# Mutating a nanobody against ferrous iron transport protein A

The target is ferrous iron transport protein A from Clostridia.

Target sequence: MPISMATVGTAYTIKKISGNTEVRSHLKSMGFNEGTEVKLITQLDGDVIIHVKESRVAINKDQARHILV

Starting nanobody, numbered sequentially along the chain: QVQLVESGGGLVQVGGSLRLSCVVSGSIFSSSTVGWYRQAPGKRREMVADILSNGNTNYAGSVKGRFTISRDNAKKTSYLQMNNVKPEDTGVYYCRLVSETFYWGQGTQVTVSS

Predicted complex (target, then binder):
Amino acid sequence: MPISMATVGTAYTIKKISGNTEVRSHLKSMGFNEGTEVKLITQLDGDVIIHVKESRVAINKDQARHILV
Amino acid sequence: QVQLVESGGGLVQVGGSLRLSCVVSGSIFSSSTVGWYRQAPGKRREMVADILSNGNTNYAGSVKGRFTISRDNAKKTSYLQMNNVKPEDTGVYYCRLVSETFYWGQGTQVTVSS
Repeated sequence: MPISMATVGTAYTIKKISGNTEVRSHLKSMGFNEGTEVKLITQLDGDVIIHVKESRVAINKDQARHILV
Repeated sequence: QVQLVESGGGLVQVGGSLRLSCVVSGSIFSSSTVGWYRQAPGKRREMVADILSNGNTNYAGSVKGRFTISRDNAKKTSYLQMNNVKPEDTGVYYCRLVSETFYWGQGTQVTVSS
């Protein structure tokens, strides 16, 4: 399921990063890789805040749909 | 309580330079993404740059090569160095902290004059 549909505050392991090469490269630069643990912190209008690799990052929902847990 | 205070705005001539500062209090700064946004009159607020806790940076295409974002975790401060400024850089500049939600500063005005 996309991380945007995950339970807030629960840790999940990334199973797949989908999308084209540009999308995957951008997400990888922010710390999102297959096998990485993530936690959905907050859902906002159009954006999500995700805890990944000891960082809090924001991505829009179009990007978040490519992070499958 | 989280507070973000921007400073360093003002009047700058076309082709000039200006450095903005954003001081953060009341939050864990070192793990948060810091962003700079701007809003010109009649336009929506747009992203200018951000810097992740790992030091990775992103820039809007309109400012690449002219603006540099940085951070000093010991001072809980982010800087936006604006070089070779253009009239289209005029606007109110806001910093944003990504924590449990978005926190915004009150903004600092930058006016580019010819």

All structures and outcomes here are computed predictions, not laboratory measurements.

## 1. Position 56

On changing the binder's N to T at position 56, in CDR2, predicted binding is unaffected. N56 hydrogen-bonds to the backbone of S29 in a target helix, and T56 does the same. Either small polar side chain seems able to fill this role. The starting design remains the parent, the best design so far and the base for each new variant.

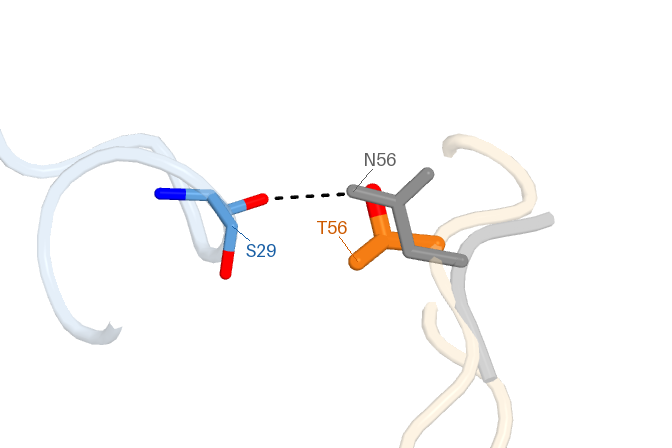
N to T at binder position 56 beside target S29, with the old side chain gray, the new one orange and the target's residues blue. Only one of the repeated predictions is pictured each time, with dashes for its possible hydrogen bonds; only those that persist from model to model count as bonds in the text.

## 2. Position 31

Following S to H at position 31, in CDR1, the modelled complex is about equally stable. H31 keeps the backbone-to-backbone hydrogen bond that S31 makes with target R56 and adds a hydrogen bond to the backbone of target E54. The extra bond brings no evident benefit, and S31 stays.

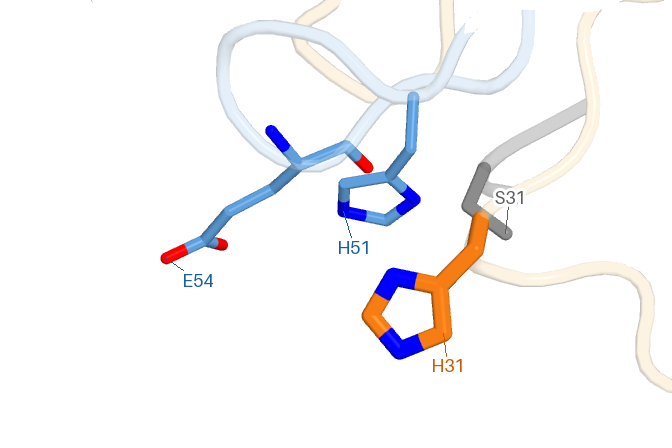
S to H at binder position 31, with target H51 and E54.

## 3. Positions 98 and 99

Together, V to E at position 98 and S to D at position 99 are predicted to destabilize the complex severely. In the parent's CDR3, V98 rests against target I49, R56, V57 and A58, while S99 only grazes target I41, I49 and R56. The variant cannot be placed reliably on the target. Burying a charge on this largely nonpolar patch is a plausible cost, although the two mutations cannot be judged separately.

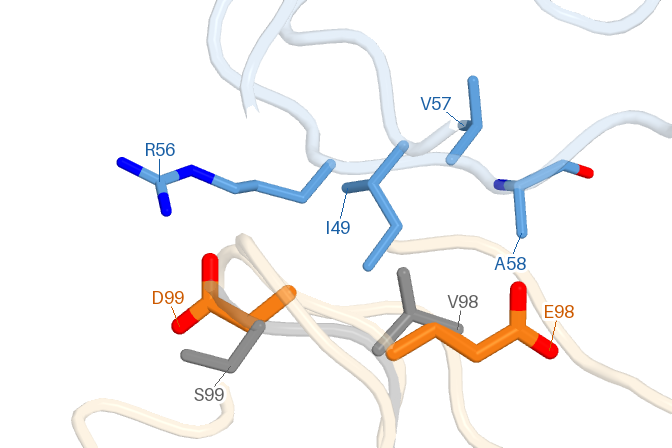
V to E at binder position 98 and S to D at position 99, laid onto the parent's pose, with target I49, R56, V57 and A58.

## 4. Position 54

There is reason to expect that N to S at position 54, in CDR2, makes binding neither stronger nor weaker. Neither residue keeps a steady contact with the target, so the swap probably has little to disturb. The parent is unchanged.

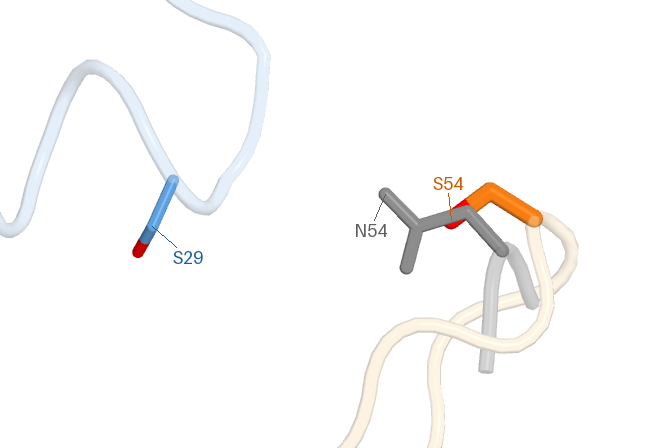
N to S at binder position 54, with target S29.

## 5. Positions 31 and 102

With S to D at position 31 and F to Y at position 102, the binder is predicted to grip the target worse. The parent's F102, in CDR3, lies against target L44, D47, I49 and A58, and its S31 pairs with the backbone of target R56. No dependable binding arrangement emerges for the variant. Tyrosine's hydroxyl may sit poorly in that mostly hydrophobic site, but this pair alone cannot tell us which mutation is responsible.

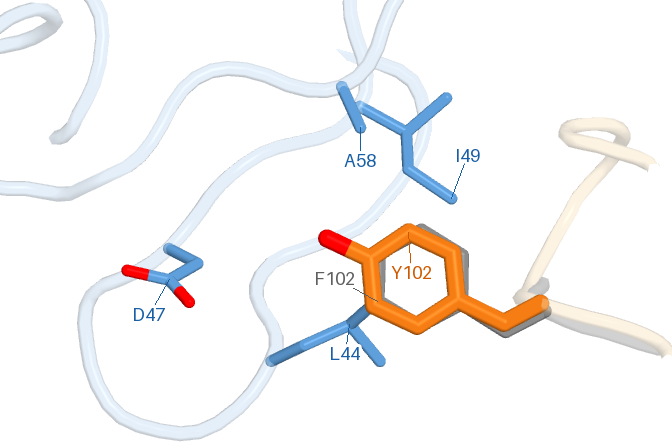
F to Y at binder position 102, with target L44, D47, I49 and A58.

## 6. Position 32

The mutation S to D at position 32, in CDR1, is predicted to be affinity-neutral. S32 only brushes target R56, whereas D32 forms a salt bridge with it. Nearby, the binder's S99 gains a hydrogen bond to that arginine and its V98 loses contact with it. The gains and the loss may cancel, so a new salt bridge need not mean a better interface. S32 stays.

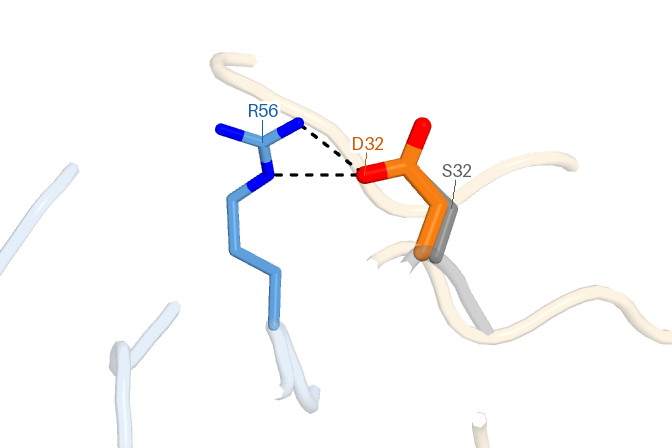
S to D at binder position 32, with target R56.

## 7. Positions 31 and 56

As for S to D at position 31 with N to P at position 56, predicted binding is unaffected. D31 keeps the backbone pairing with target R56, and also leans against that residue and forms a salt bridge with it. P56 loses the hydrogen bond to target S29, while the binder's S53 gains a backbone hydrogen bond to target S55.

Neither mutation is kept. Since D31 is tolerated here, F to Y becomes the likelier culprit in variant 5, though it is not tested alone.

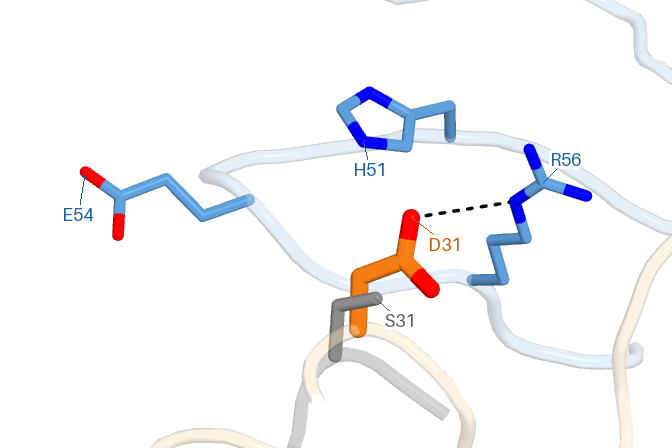
S to D at binder position 31, with target H51, E54 and R56.

## 8. Positions 98 and 102

Following V to M at position 98 and F to L at position 102, the modelled complex is much less stable. The parent's V98 and F102 both cover target I49 and A58, and with both replaced, the binder's position becomes uncertain. The new side chains are still hydrophobic, which suggests that shape also matters on this patch.

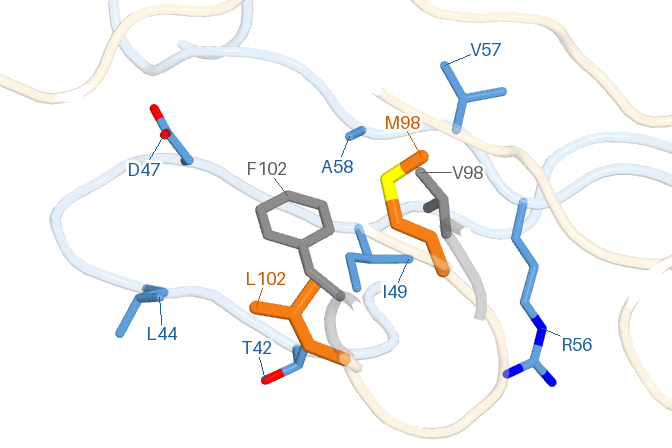
V to M at binder position 98 and F to L at position 102, with target residues including L44, I49, V57 and A58.

## 9. Positions 33 and 53

Combining T to Y at position 33 with S to T at position 53 is predicted to destabilize the complex greatly. In the parent, T33 of CDR1 bonds to the backbone of target R56 through both its own backbone and its side chain, and S53 of CDR2 hydrogen-bonds to target S55. The variant has no trustworthy placement. Larger side chains may crowd this close approach to the target's strand, but either mutation could be to blame.

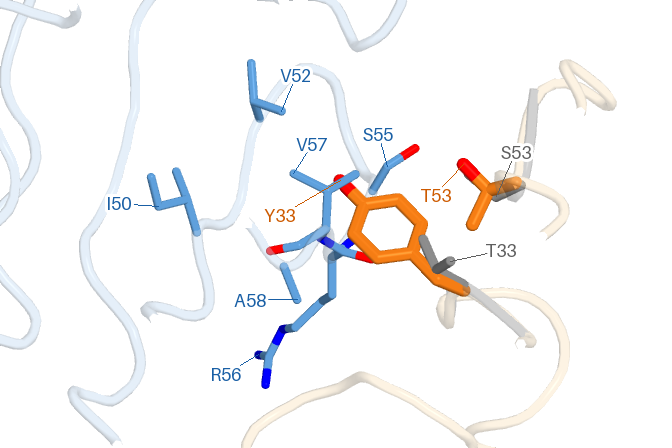
T to Y at binder position 33 and S to T at position 53, laid onto the parent's pose, with target residues including S55, R56 and V57.

## 10. Position 32

We can expect S to T at position 32 to make binding much weaker. S32 has only a glancing contact with target R56, yet with T32 the binder finds no convincing fit. The contacts do not explain this. Because aspartate is tolerated here, size alone is an unlikely cause; threonine's branching next to the backbone might disturb CDR1.

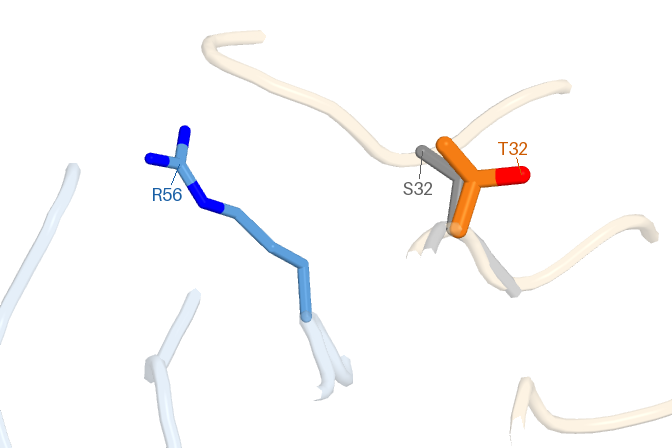
S to T at binder position 32, laid onto the parent's pose, with target R56.

## 11. Position 98

With V to F at position 98, the binder is predicted to grip the target far worse. Valine's fit against target I49, R56, V57 and A58 gives way to an ill-defined complex. This mutation comes alone, so the loss belongs to position 98. Together with the glutamate and methionine variants, it suggests a snug site suited to a compact nonpolar side chain.

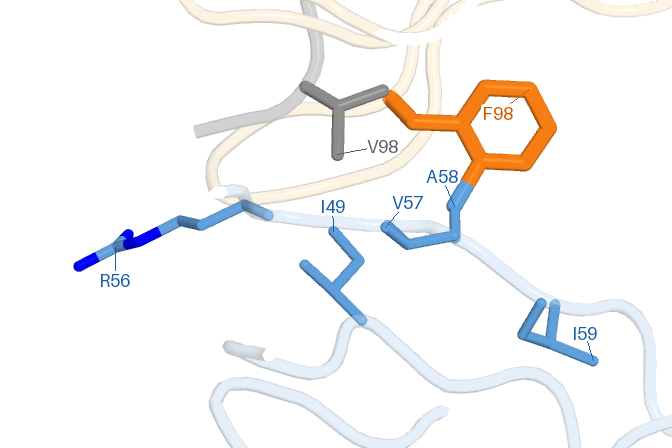
V to F at binder position 98, with target I49, R56, V57, A58 and I59.

## 12. Positions 58 and 102

The pairing of N to Q at position 58, in CDR2, with F to L at position 102 is computed to be affinity-neutral. N58 only skims target H26, whereas Q58 hydrogen-bonds to target S29. L102 makes just light contact with target I49 and A58, giving up most of phenylalanine's coverage. The binder's T33 and S53 gain hydrogen bonds to target S55, the latter involving backbone.

These polar gains may offset the lost packing, and the parent stands. That leucine is tolerated here points toward V to M as the larger problem in variant 8.

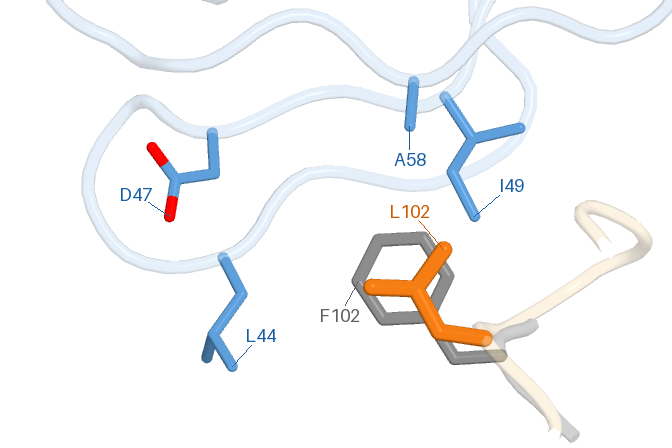
F to L at binder position 102, with target L44, D47, I49 and A58.

## 13. Position 99

On changing S to Y at position 99, predicted binding improves greatly. S99 only grazes target I41, I49 and R56, but Y99 lies against R56 and makes a backbone hydrogen bond with it. An aromatic ring offers a broad surface for arginine's long chain and flat, charged tip, which probably accounts for much of the gain. This variant becomes the parent, carrying Y99 forward.

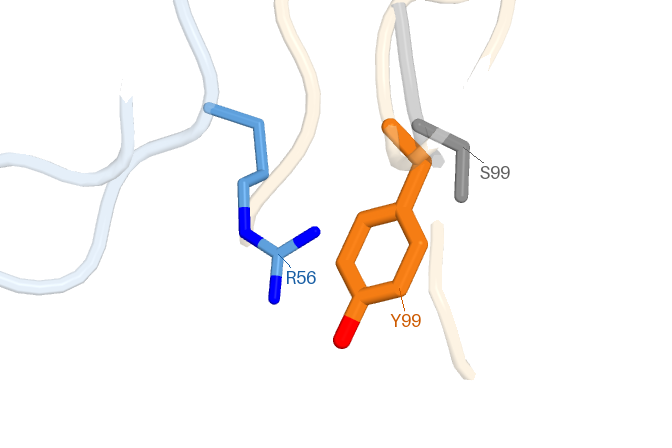
S to Y at binder position 99, with target R56.

## 14. Positions 31 and 56

Following S to E at position 31 and N to T at position 56, the modelled complex is about as stable as the new parent's. E31 keeps the backbone pairing with target R56 and hydrogen-bonds to target H51, but brings its negative charge close to target E54. T56 now only brushes target S29, without the hydrogen bond that N56 makes. These effects may balance, and neither mutation is kept.

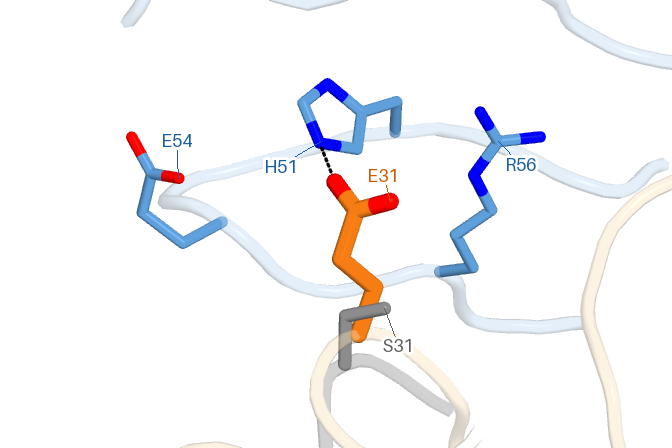
S to E at binder position 31, with target H51, E54 and R56.

## 15. Positions 31 and 100

Together, S to E at position 31 and E to D at position 100, in CDR3, are predicted to stabilize the complex. E31 retains the backbone pairing with target R56 and again sits near the like charge of target E54. D100 makes a backbone hydrogen bond to target T42, just as E100 does.

The contacts do not explain the gain. E31 brings no improvement alongside T56, and D100 is not tested alone, so the credit goes to the pair. This variant becomes the parent, with E31, Y99 and D100.

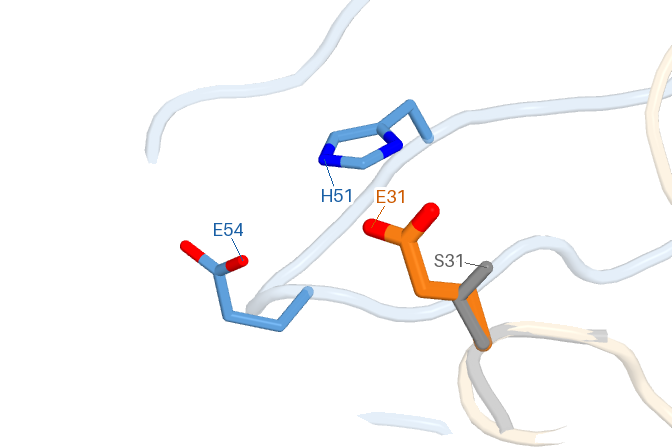
S to E at binder position 31, with target H51 and E54.

## 16. Positions 100 and 101

There is reason to expect that D to Y at position 100 with T to N at position 101 makes binding far weaker. In the parent, D100 has its backbone hydrogen bond to target T42, and T101 lightly contacts target L44 and I49. The variant cannot be located on the target with confidence. Changing these neighbors may reshape CDR3, though their individual effects are unknown.

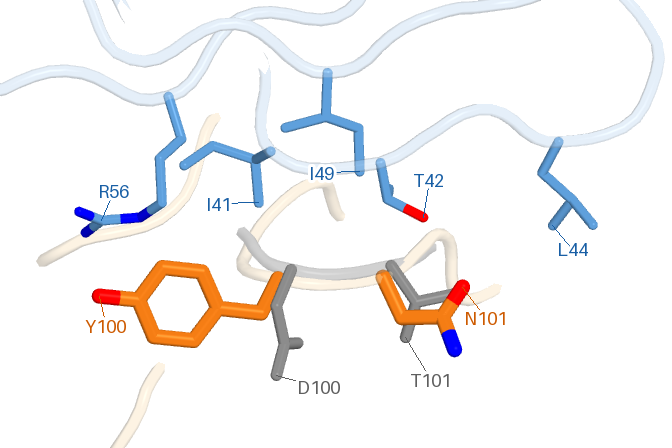
D to Y at binder position 100 and T to N at position 101, with target I41, T42, L44, I49 and R56.

## 17. Position 99

With Y to T at position 99, the binder is predicted to grip the target much worse. Y99 supplies packing and a backbone hydrogen bond at target R56, whereas T99 leaves the binder without a reliable fit. Threonine, like the original serine, is probably too small to cover the arginine. Y99 stays.

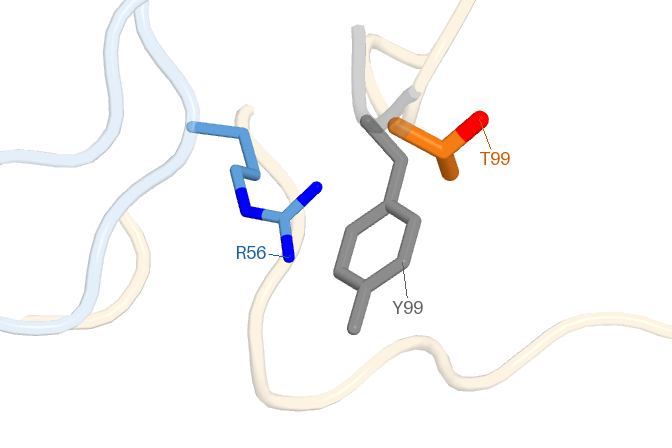
Y to T at binder position 99, with target R56.

## 18. Positions 31 and 98

The combination of E to R at position 31 and V to I at position 98 is predicted to be strongly affinity-reducing. In the parent, E31 pairs with the backbone of target R56, and V98 nestles against target I49, V57 and A58. The variant's placement is unresolved. R31 could repel target R56, and isoleucine's extra carbon could overfill valine's site, but the pair does not separate these possibilities. The parent is retained.

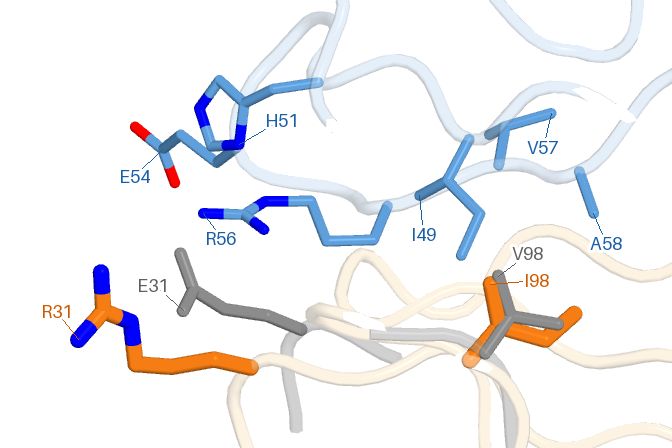
E to R at binder position 31 and V to I at position 98, with target residues including I49, E54, R56 and V57.

## What this target wants from a binder

The best design is variant 15, which differs from the start by S to E at position 31, S to Y at position 99 and E to D at position 100. Its predicted binding is far better than the starting design's, although its modelled interface is only moderately certain.

Final sequence: QVQLVESGGGLVQVGGSLRLSCVVSGSIFSESTVGWYRQAPGKRREMVADILSNGNTNYAGSVKGRFTISRDNAKKTSYLQMNNVKPEDTGVYYCRLVYDTFYWGQGTQVTVSS

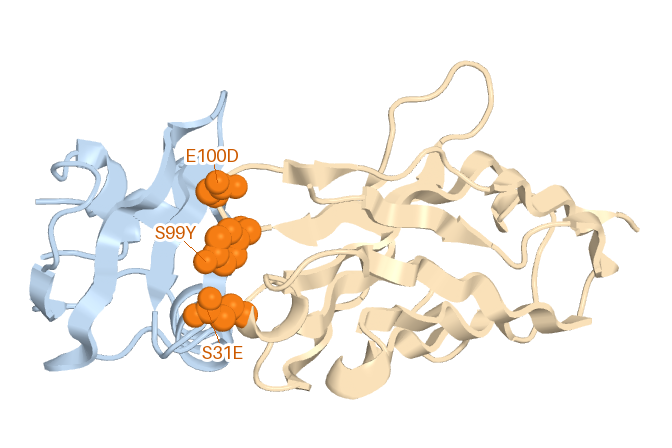
The whole final complex, with the target pale blue, the binder pale orange and the side chains that differ from the start as orange spheres.

The predictions favor a binder built around the target strand that carries R56. Binder positions 31 and 33 pair with that residue's backbone, and tyrosine at position 99 covers it, the clearest single gain. Beside R56, the target's largely nonpolar patch of L44, I49, V57 and A58 suits a compact valine at binder position 98 and a hydrophobic residue at 102, where phenylalanine makes fuller contact than leucine.

Around this core, the favored design keeps small hydroxyl side chains at T33 and S53, the latter bonding to target S55. Its L52 rests against target M30 and V57, its N56 bonds to target S29, and its D100 makes a backbone hydrogen bond to target T42. The acidic residues at 31 and 100 are favored as a pair. Binder positions 31, 54 and 56 accept some variety, but added polar contacts are no guarantee of better predicted binding.

The predictions argue against replacing the binder's V98, shrinking Y99 or putting threonine at position 32. With less certainty, because these mutations come in pairs, they also discourage tyrosine at 102, arginine at 31, larger residues at 33 and 53, and tyrosine at 100 with asparagine at 101.